How does a small helical protein hold on to a surface where greasy side chains lie next to acidic ones? That is the problem posed by the gamma-butyrobetaine hydroxylase-like N-terminal domain-containing protein from Chloroflexota, whose strands and loops mix leucine, methionine and tyrosine with aspartate and exposed backbone. All structures and binding effects here are computed, and none has been tested experimentally.

Target sequence: MEQVILPDAINLEDDAVAILWEDAHRSPFPHRYLRLACPCANCVDEMSGKRTLDPDTVPREVKALDQMAVGKYGVQFLWSDAHYTGIYTYKVLRAACPCIICGEARASAKNSNGGSGSESGGG

Starting binder, 64 residues: SPYMRMLERMLEIIKLYSPSQAEPKAEWMAMRLEHYLRQNPNASFREAKRVMEKFLRKIIKLLQ

Modelled complex:
Amino acid sequence: MEQVILPDAINLEDDAVAILWEDAHRSPFPHRYLRLACPCANCVDEMSGKRTLDPDTVPREVKALDQMAVGKYGVQFLWSDAHYTGIYTYKVLRAACPCIICGEARASAKNSNGGSGSESGGG
Amino acid sequence: SPYMRMLERMLEIIKLYSPSQAEPKAEWMAMRLEHYLRQNPNASFREAKRVMEKFLRKIIKLLQ
């Protein structure tokens, strides 16, 4: 079974949805960044997997107003533009952490994958 | 049911602050209540109402 790092807290701060993970890492997701990443069927075409959400329909000041756990695997948000249908898995959220350390780790993995390696990150 | 009347009053309050988008936000409140009752199957109506009013106040504050 793949190990999924779970959140200890999900805090809706003025400038970010901040997730504190059980390994003490902190992910400060900008509100609009996370809203634009919504995985629901209205935002992503299920057949193609391509994003269908038009960013121009999402206000620049969009905020998460509330959050709610889904099972033990994810979280749902109420967005200020009234969108609420997306379920964000913790695995996807952790992989998408926007902090500098995680960004550099992804950049390093991409450079090693530029030749061939797709086995980085766990396997 | 008293839950339905509570949710109807919450919709009316949300309409004061978000008239064009009140319905989806009220739908969220109904989902929030269901989630709370599943996590707290022995909760009284009074306990659930207090929690739901807290959620509503937070949402209203952010809409202002």

Every edit is to the binder, and each mutant is compared with the incumbent, the best design so far.

## Mutant 1

Does Glu27Lys, on the binder's second helix, weaken or strengthen association with the target?

Result: Neither, by prediction. Glutamate hydrogen-bonds to target Tyr84 and rests against it, whereas lysine only grazes it. That hydrogen bond seems dispensable, and the starting design remains the incumbent.

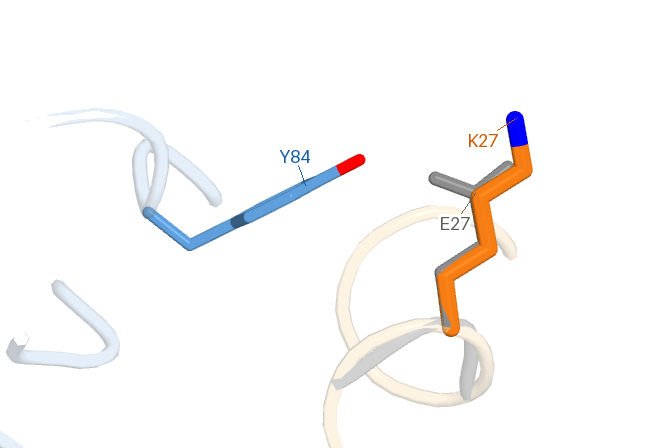
Glu27Lys beside target Tyr84, with the old side chain gray, the new one orange and target residues blue. Only one of the repeated predictions is pictured each time, with dashes for its possible hydrogen bonds; the text follows the consensus of the predictions, so the two can differ.

## Mutant 2

What verdict would you give Gln21Lys together with Leu62Ala, on the third helix?

Result: Neutral; predicted binding is flat, and neither edit is kept. Lys21 still touches target Ala82 but loses glutamine's contact with Asp81, including a backbone hydrogen bond. Ala62, like leucine, meets target Leu65, while binder Arg32 and Ile59 lose some packing.

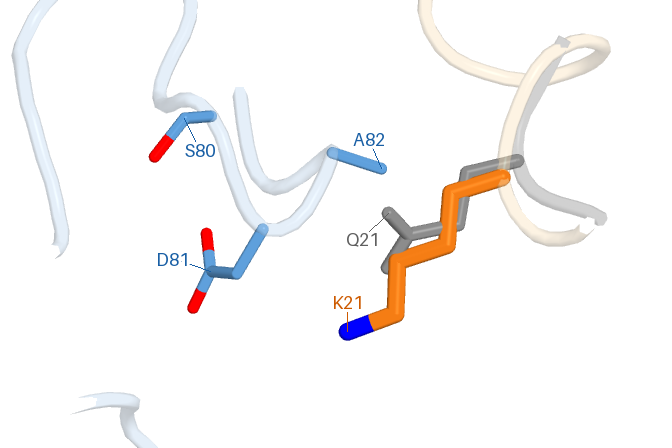
Gln21Lys near target Ser80, Asp81 and Ala82.

## Mutant 3

Plainly, does Trp28Asp help or harm binding?

Result: It is predicted to harm. Tryptophan, on the second helix, hydrogen-bonds to target Asp66 and covers a broad patch including Met68, Phe77, Leu78 and Tyr84. The mutant has no reliable bound arrangement, plausibly because aspartate uncovers that patch and brings negative charge near Asp66.

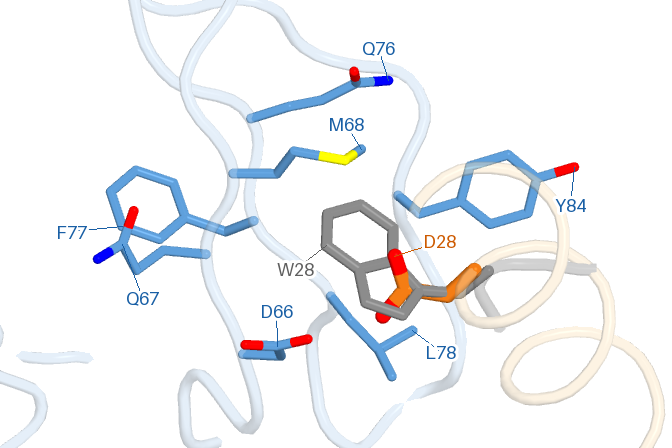
Trp28Asp laid onto the incumbent's pose, with target Asp66, Met68, Leu78 and Tyr84.

## Mutant 4

Would Arg32Gly bind more tightly or more loosely than the incumbent?

Result: More loosely, in the model. One turn beyond Trp28, arginine forms a salt bridge with target Asp66, lies against Met68 and hydrogen-bonds to the Gln67 backbone. Glycine has no side chain for these jobs and may loosen the helix; the mutant's placement is uncertain.

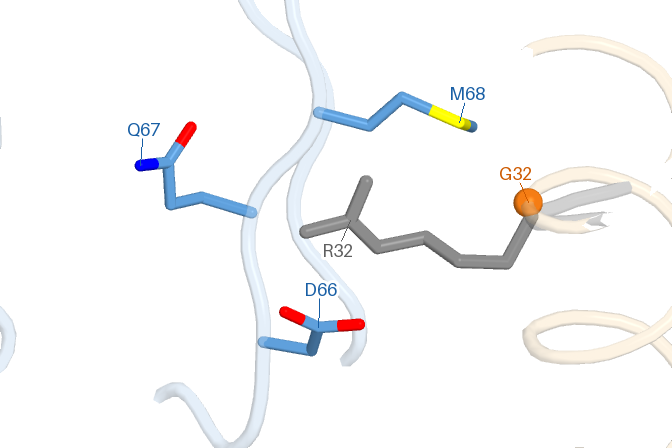
Arg32Gly laid onto the incumbent's pose, with target Asp66, Gln67 and Met68.

## Mutant 5

Does Arg32Asn weaken or strengthen the association?

Result: It is expected to weaken it, again with no dependable pose. Asparagine can form hydrogen bonds but is short and neutral, which suggests that arginine's reach and charge matter.

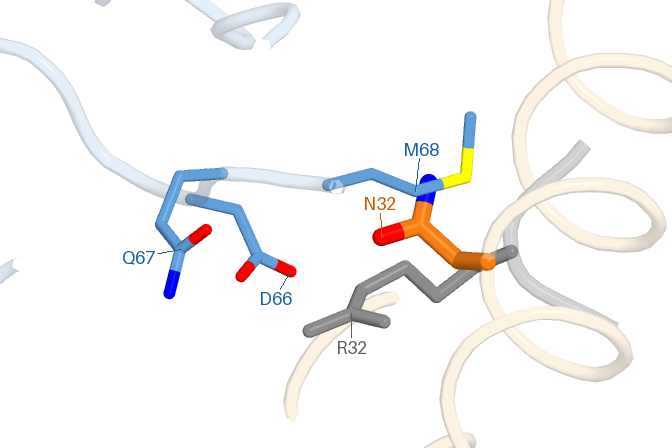
Arg32Asn with target Asp66, Gln67 and Met68.

## Mutant 6

What is your verdict on Trp28Tyr?

Result: Unfavourable; computed binding goes down, and the binder cannot be placed with confidence. Tyrosine is aromatic and can donate a hydrogen bond, so the site probably depends on tryptophan's particular size and shape.

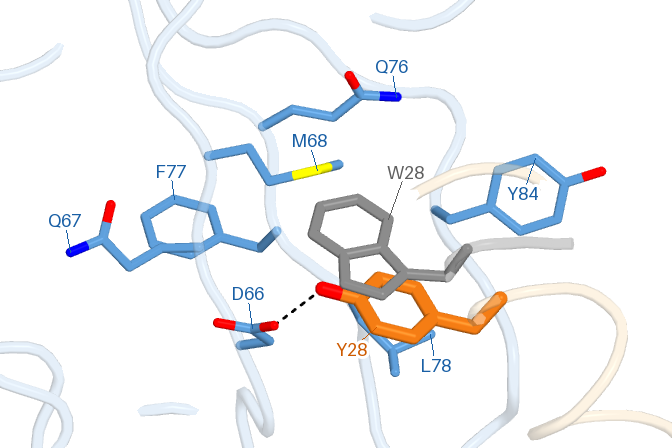
Trp28Tyr with target Asp66, Met68, Leu78 and Tyr84.

## Mutant 7

Does Lys25Arg, on the second helix, help or harm?

Result: Neither, really, as modelled. Both side chains touch target Ala82 and hydrogen-bond to the Ser80 backbone, though arginine gives up lysine's contact with Leu78. The starting design stays.

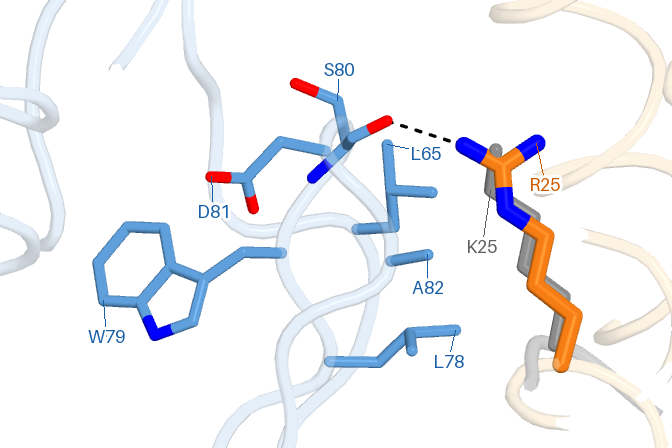
Lys25Arg near target Leu78, Ser80 and Ala82.

## Mutant 8

Would you expect Lys25Phe to bind more tightly or more loosely than the incumbent?

Result: Far more tightly, by prediction, and it becomes the incumbent. Phenylalanine forfeits the hydrogen bond to target Ser80, keeps contact with Leu78 and Ala82, and reaches Leu65. These nonpolar neighbours presumably suit a ring better than either charged side chain. Elsewhere, binder Phe55 now leans on target Asp66, while binder Gln21 and Arg32 shed some packing.

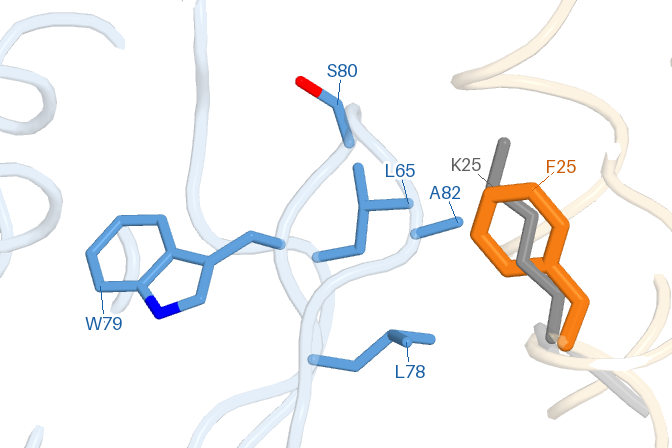
Lys25Phe among target Leu65, Leu78, Ser80 and Ala82.

## Mutant 9

Do Glu27Pro and Leu62Met together weaken or strengthen the association?

Result: They greatly weaken it in the model. Pro27 touches target Tyr84 without glutamate's hydrogen bond, and binder Gln21 loses its hold on target Asp81 and Ala82. Met62 retains target Leu65 and adds Lys63. Proline may distort the second helix, but neither edit is tested alone.

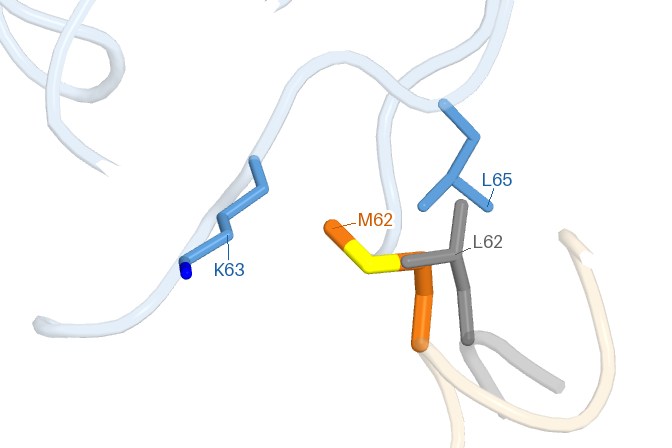
Leu62Met beside target Lys63 and Leu65.

## Mutant 10

How would you judge His35Glu?

Result: Neutral; predicted binding holds level, so histidine stays. Either residue rests on target Met68, suggesting some tolerance this far along the second helix.

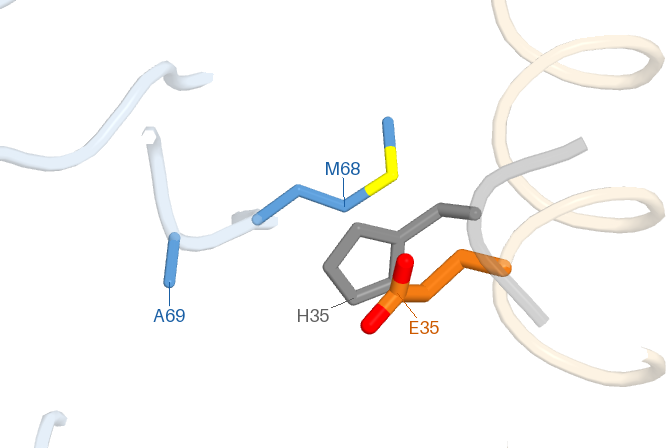
His35Glu beside target Met68 and Ala69.

## Mutant 11

Does Leu62Ala, on its own, help or harm?

Result: It helps predicted binding greatly and joins Phe25 in the incumbent. Alanine keeps the contact with target Leu65, while binder Lys58 now touches that residue and hydrogen-bonds to its backbone. Binder Phe25 also reaches target Ser80. A smaller side chain may let the third helix settle closer. The same edit appears in neutral mutant 2, but alongside Lys21 and without Phe25, so context seems to matter.

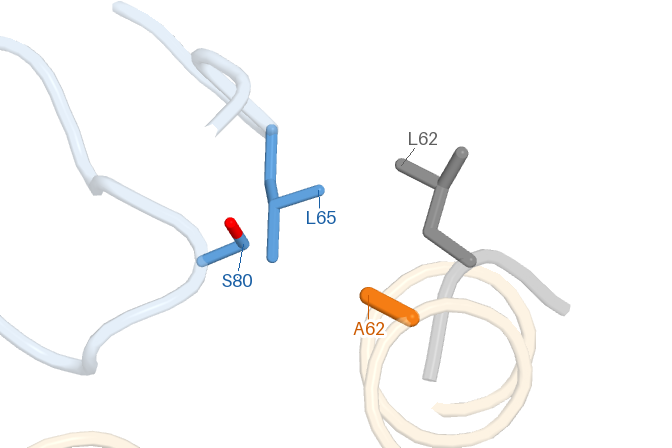
Leu62Ala near target Leu65 and Ser80.

## Mutant 12

Should Met31Ser bind more tightly or more loosely than the incumbent?

Result: More loosely, by computation. Methionine stretches from the second helix across target Met68 and Tyr84, whereas serine scarcely reaches Met68. Lost nonpolar cover is the likely cost, and binder Phe25 also parts from target Ser80.

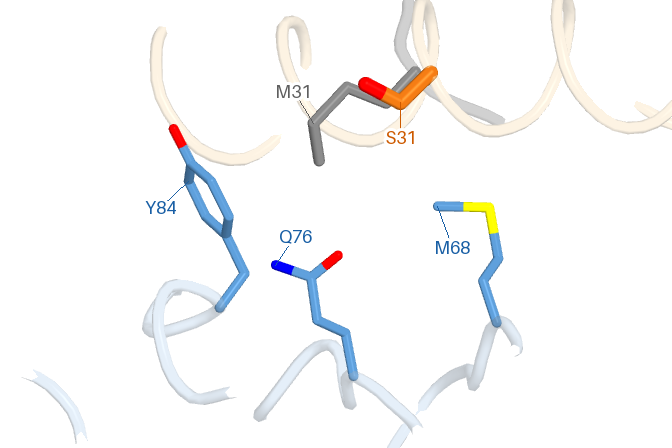
Met31Ser with target Met68, Gln76 and Tyr84.

## Mutant 13

Does Trp28Phe weaken or strengthen the association?

Result: It sharply weakens the predicted association. Phenylalanine still touches target Asp66, Met68, Leu78 and Tyr84, but misses Gln67, Gln76 and Phe77 and cannot hydrogen-bond to Asp66. Binder Arg32 gains packing against target Asp66 while losing Gln67 and Met68. As with tyrosine, a single ring appears insufficient.

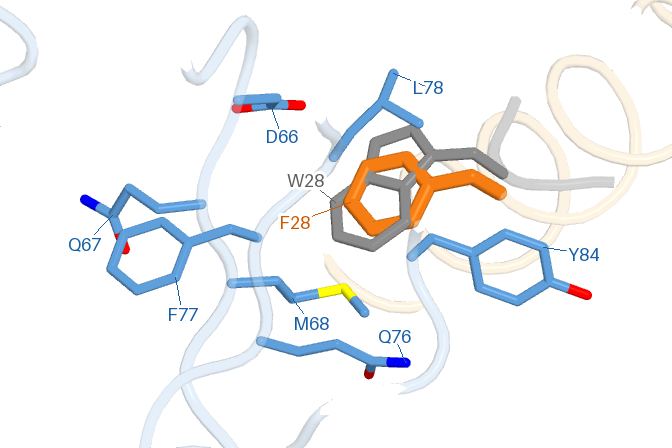
Trp28Phe with target Asp66, Gln67, Met68, Gln76, Phe77, Leu78 and Tyr84.

## Mutant 14

What verdict does Met31Asp deserve?

Result: Unfavourable; modelled binding falls. Aspartate only brushes target Met68 and loses Tyr84, while binder Phe25 and Glu27 give up some packing. Taken with serine, this suggests that short polar residues cannot fill methionine's place.

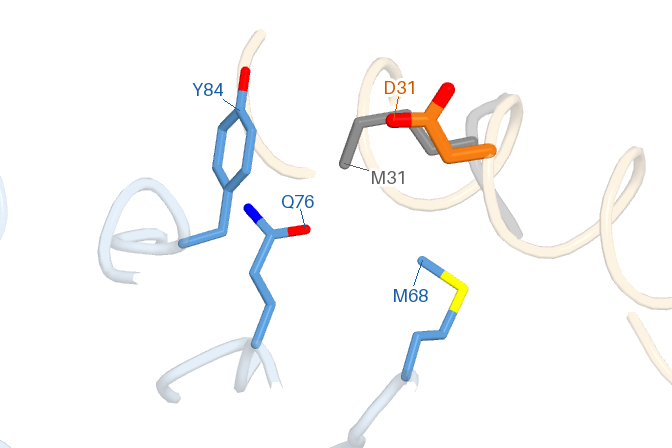
Met31Asp with target Met68, Gln76 and Tyr84.

## Mutant 15

Simply put, does Phe55Asp, on the third helix, help or harm?

Result: It harms predicted binding. A ring resting on target Asp66 gives way to a nearby negative charge, which probably repels it. Binder Arg32 also loses its hydrogen bond to target Gln67, and binder Phe25 its contact with target Ser80.

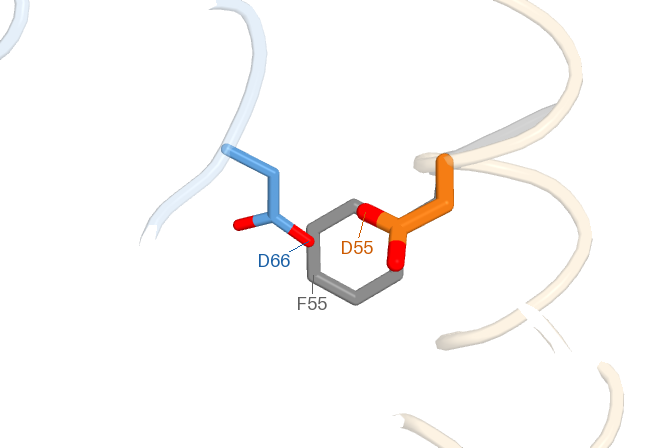
Phe55Asp beside target Asp66.

## Mutant 16

Would Phe55Leu with Ala62Val bind more tightly or more loosely than the incumbent?

Result: More tightly, by prediction, and both edits are kept. Leu55 preserves an uncharged contact with target Asp66, and Val62 touches target Ser80 as well as Leu65. Binder Arg32 trades its hydrogen bond to target Gln67 for packing against Asp66, and binder Lys58 loses its packing against target Leu65. With both edits made at once, neither can claim the gain.

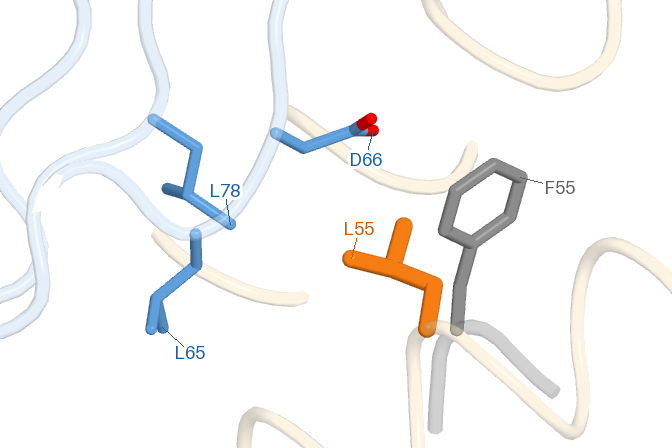
Phe55Leu near target Leu65, Asp66 and Leu78.

## What does this target want?

The best design overall is mutant 16, which carries Lys25Phe, Phe55Leu and Leu62Val relative to the start. It is predicted to bind far better than the start, with a confidently modelled interface.

Final sequence: SPYMRMLERMLEIIKLYSPSQAEPFAEWMAMRLEHYLRQNPNASFREAKRVMEKLLRKIIKVLQ

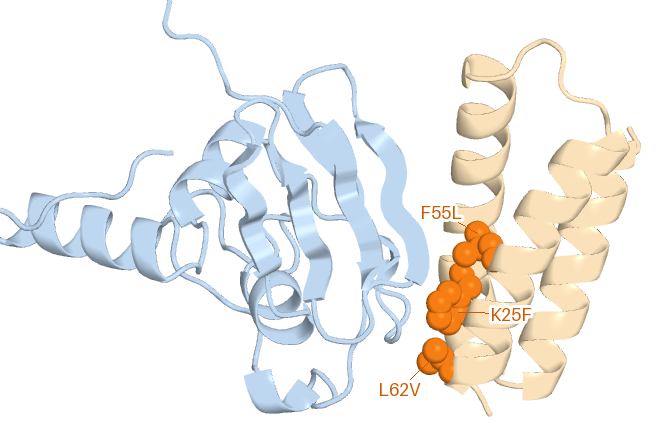
The final complex, with the target pale blue, the binder pale orange and side chains that differ from the start as orange spheres.

On the binder's second helix, the predictions favour tryptophan at 28, spanning the target's strands and hydrogen-bonding to its Asp66, and arginine at 32, pairing with the same acid. Around these they favour nonpolar cover: phenylalanine at 25 against target Leu78 and Ala82, and methionine at 31 against target Tyr84. Binder positions 27 and 35 each tolerate the charge change tried.

On the third helix, they favour a nonpolar residue at 55 and, with Phe25 present, a compact one at 62 beside target Leu65. Leucine and valine are the best pair tried. They argue against smaller rings at 28, short side chains at 31 or 32, negative charge facing target Asp66 and, less certainly, proline within the second helix.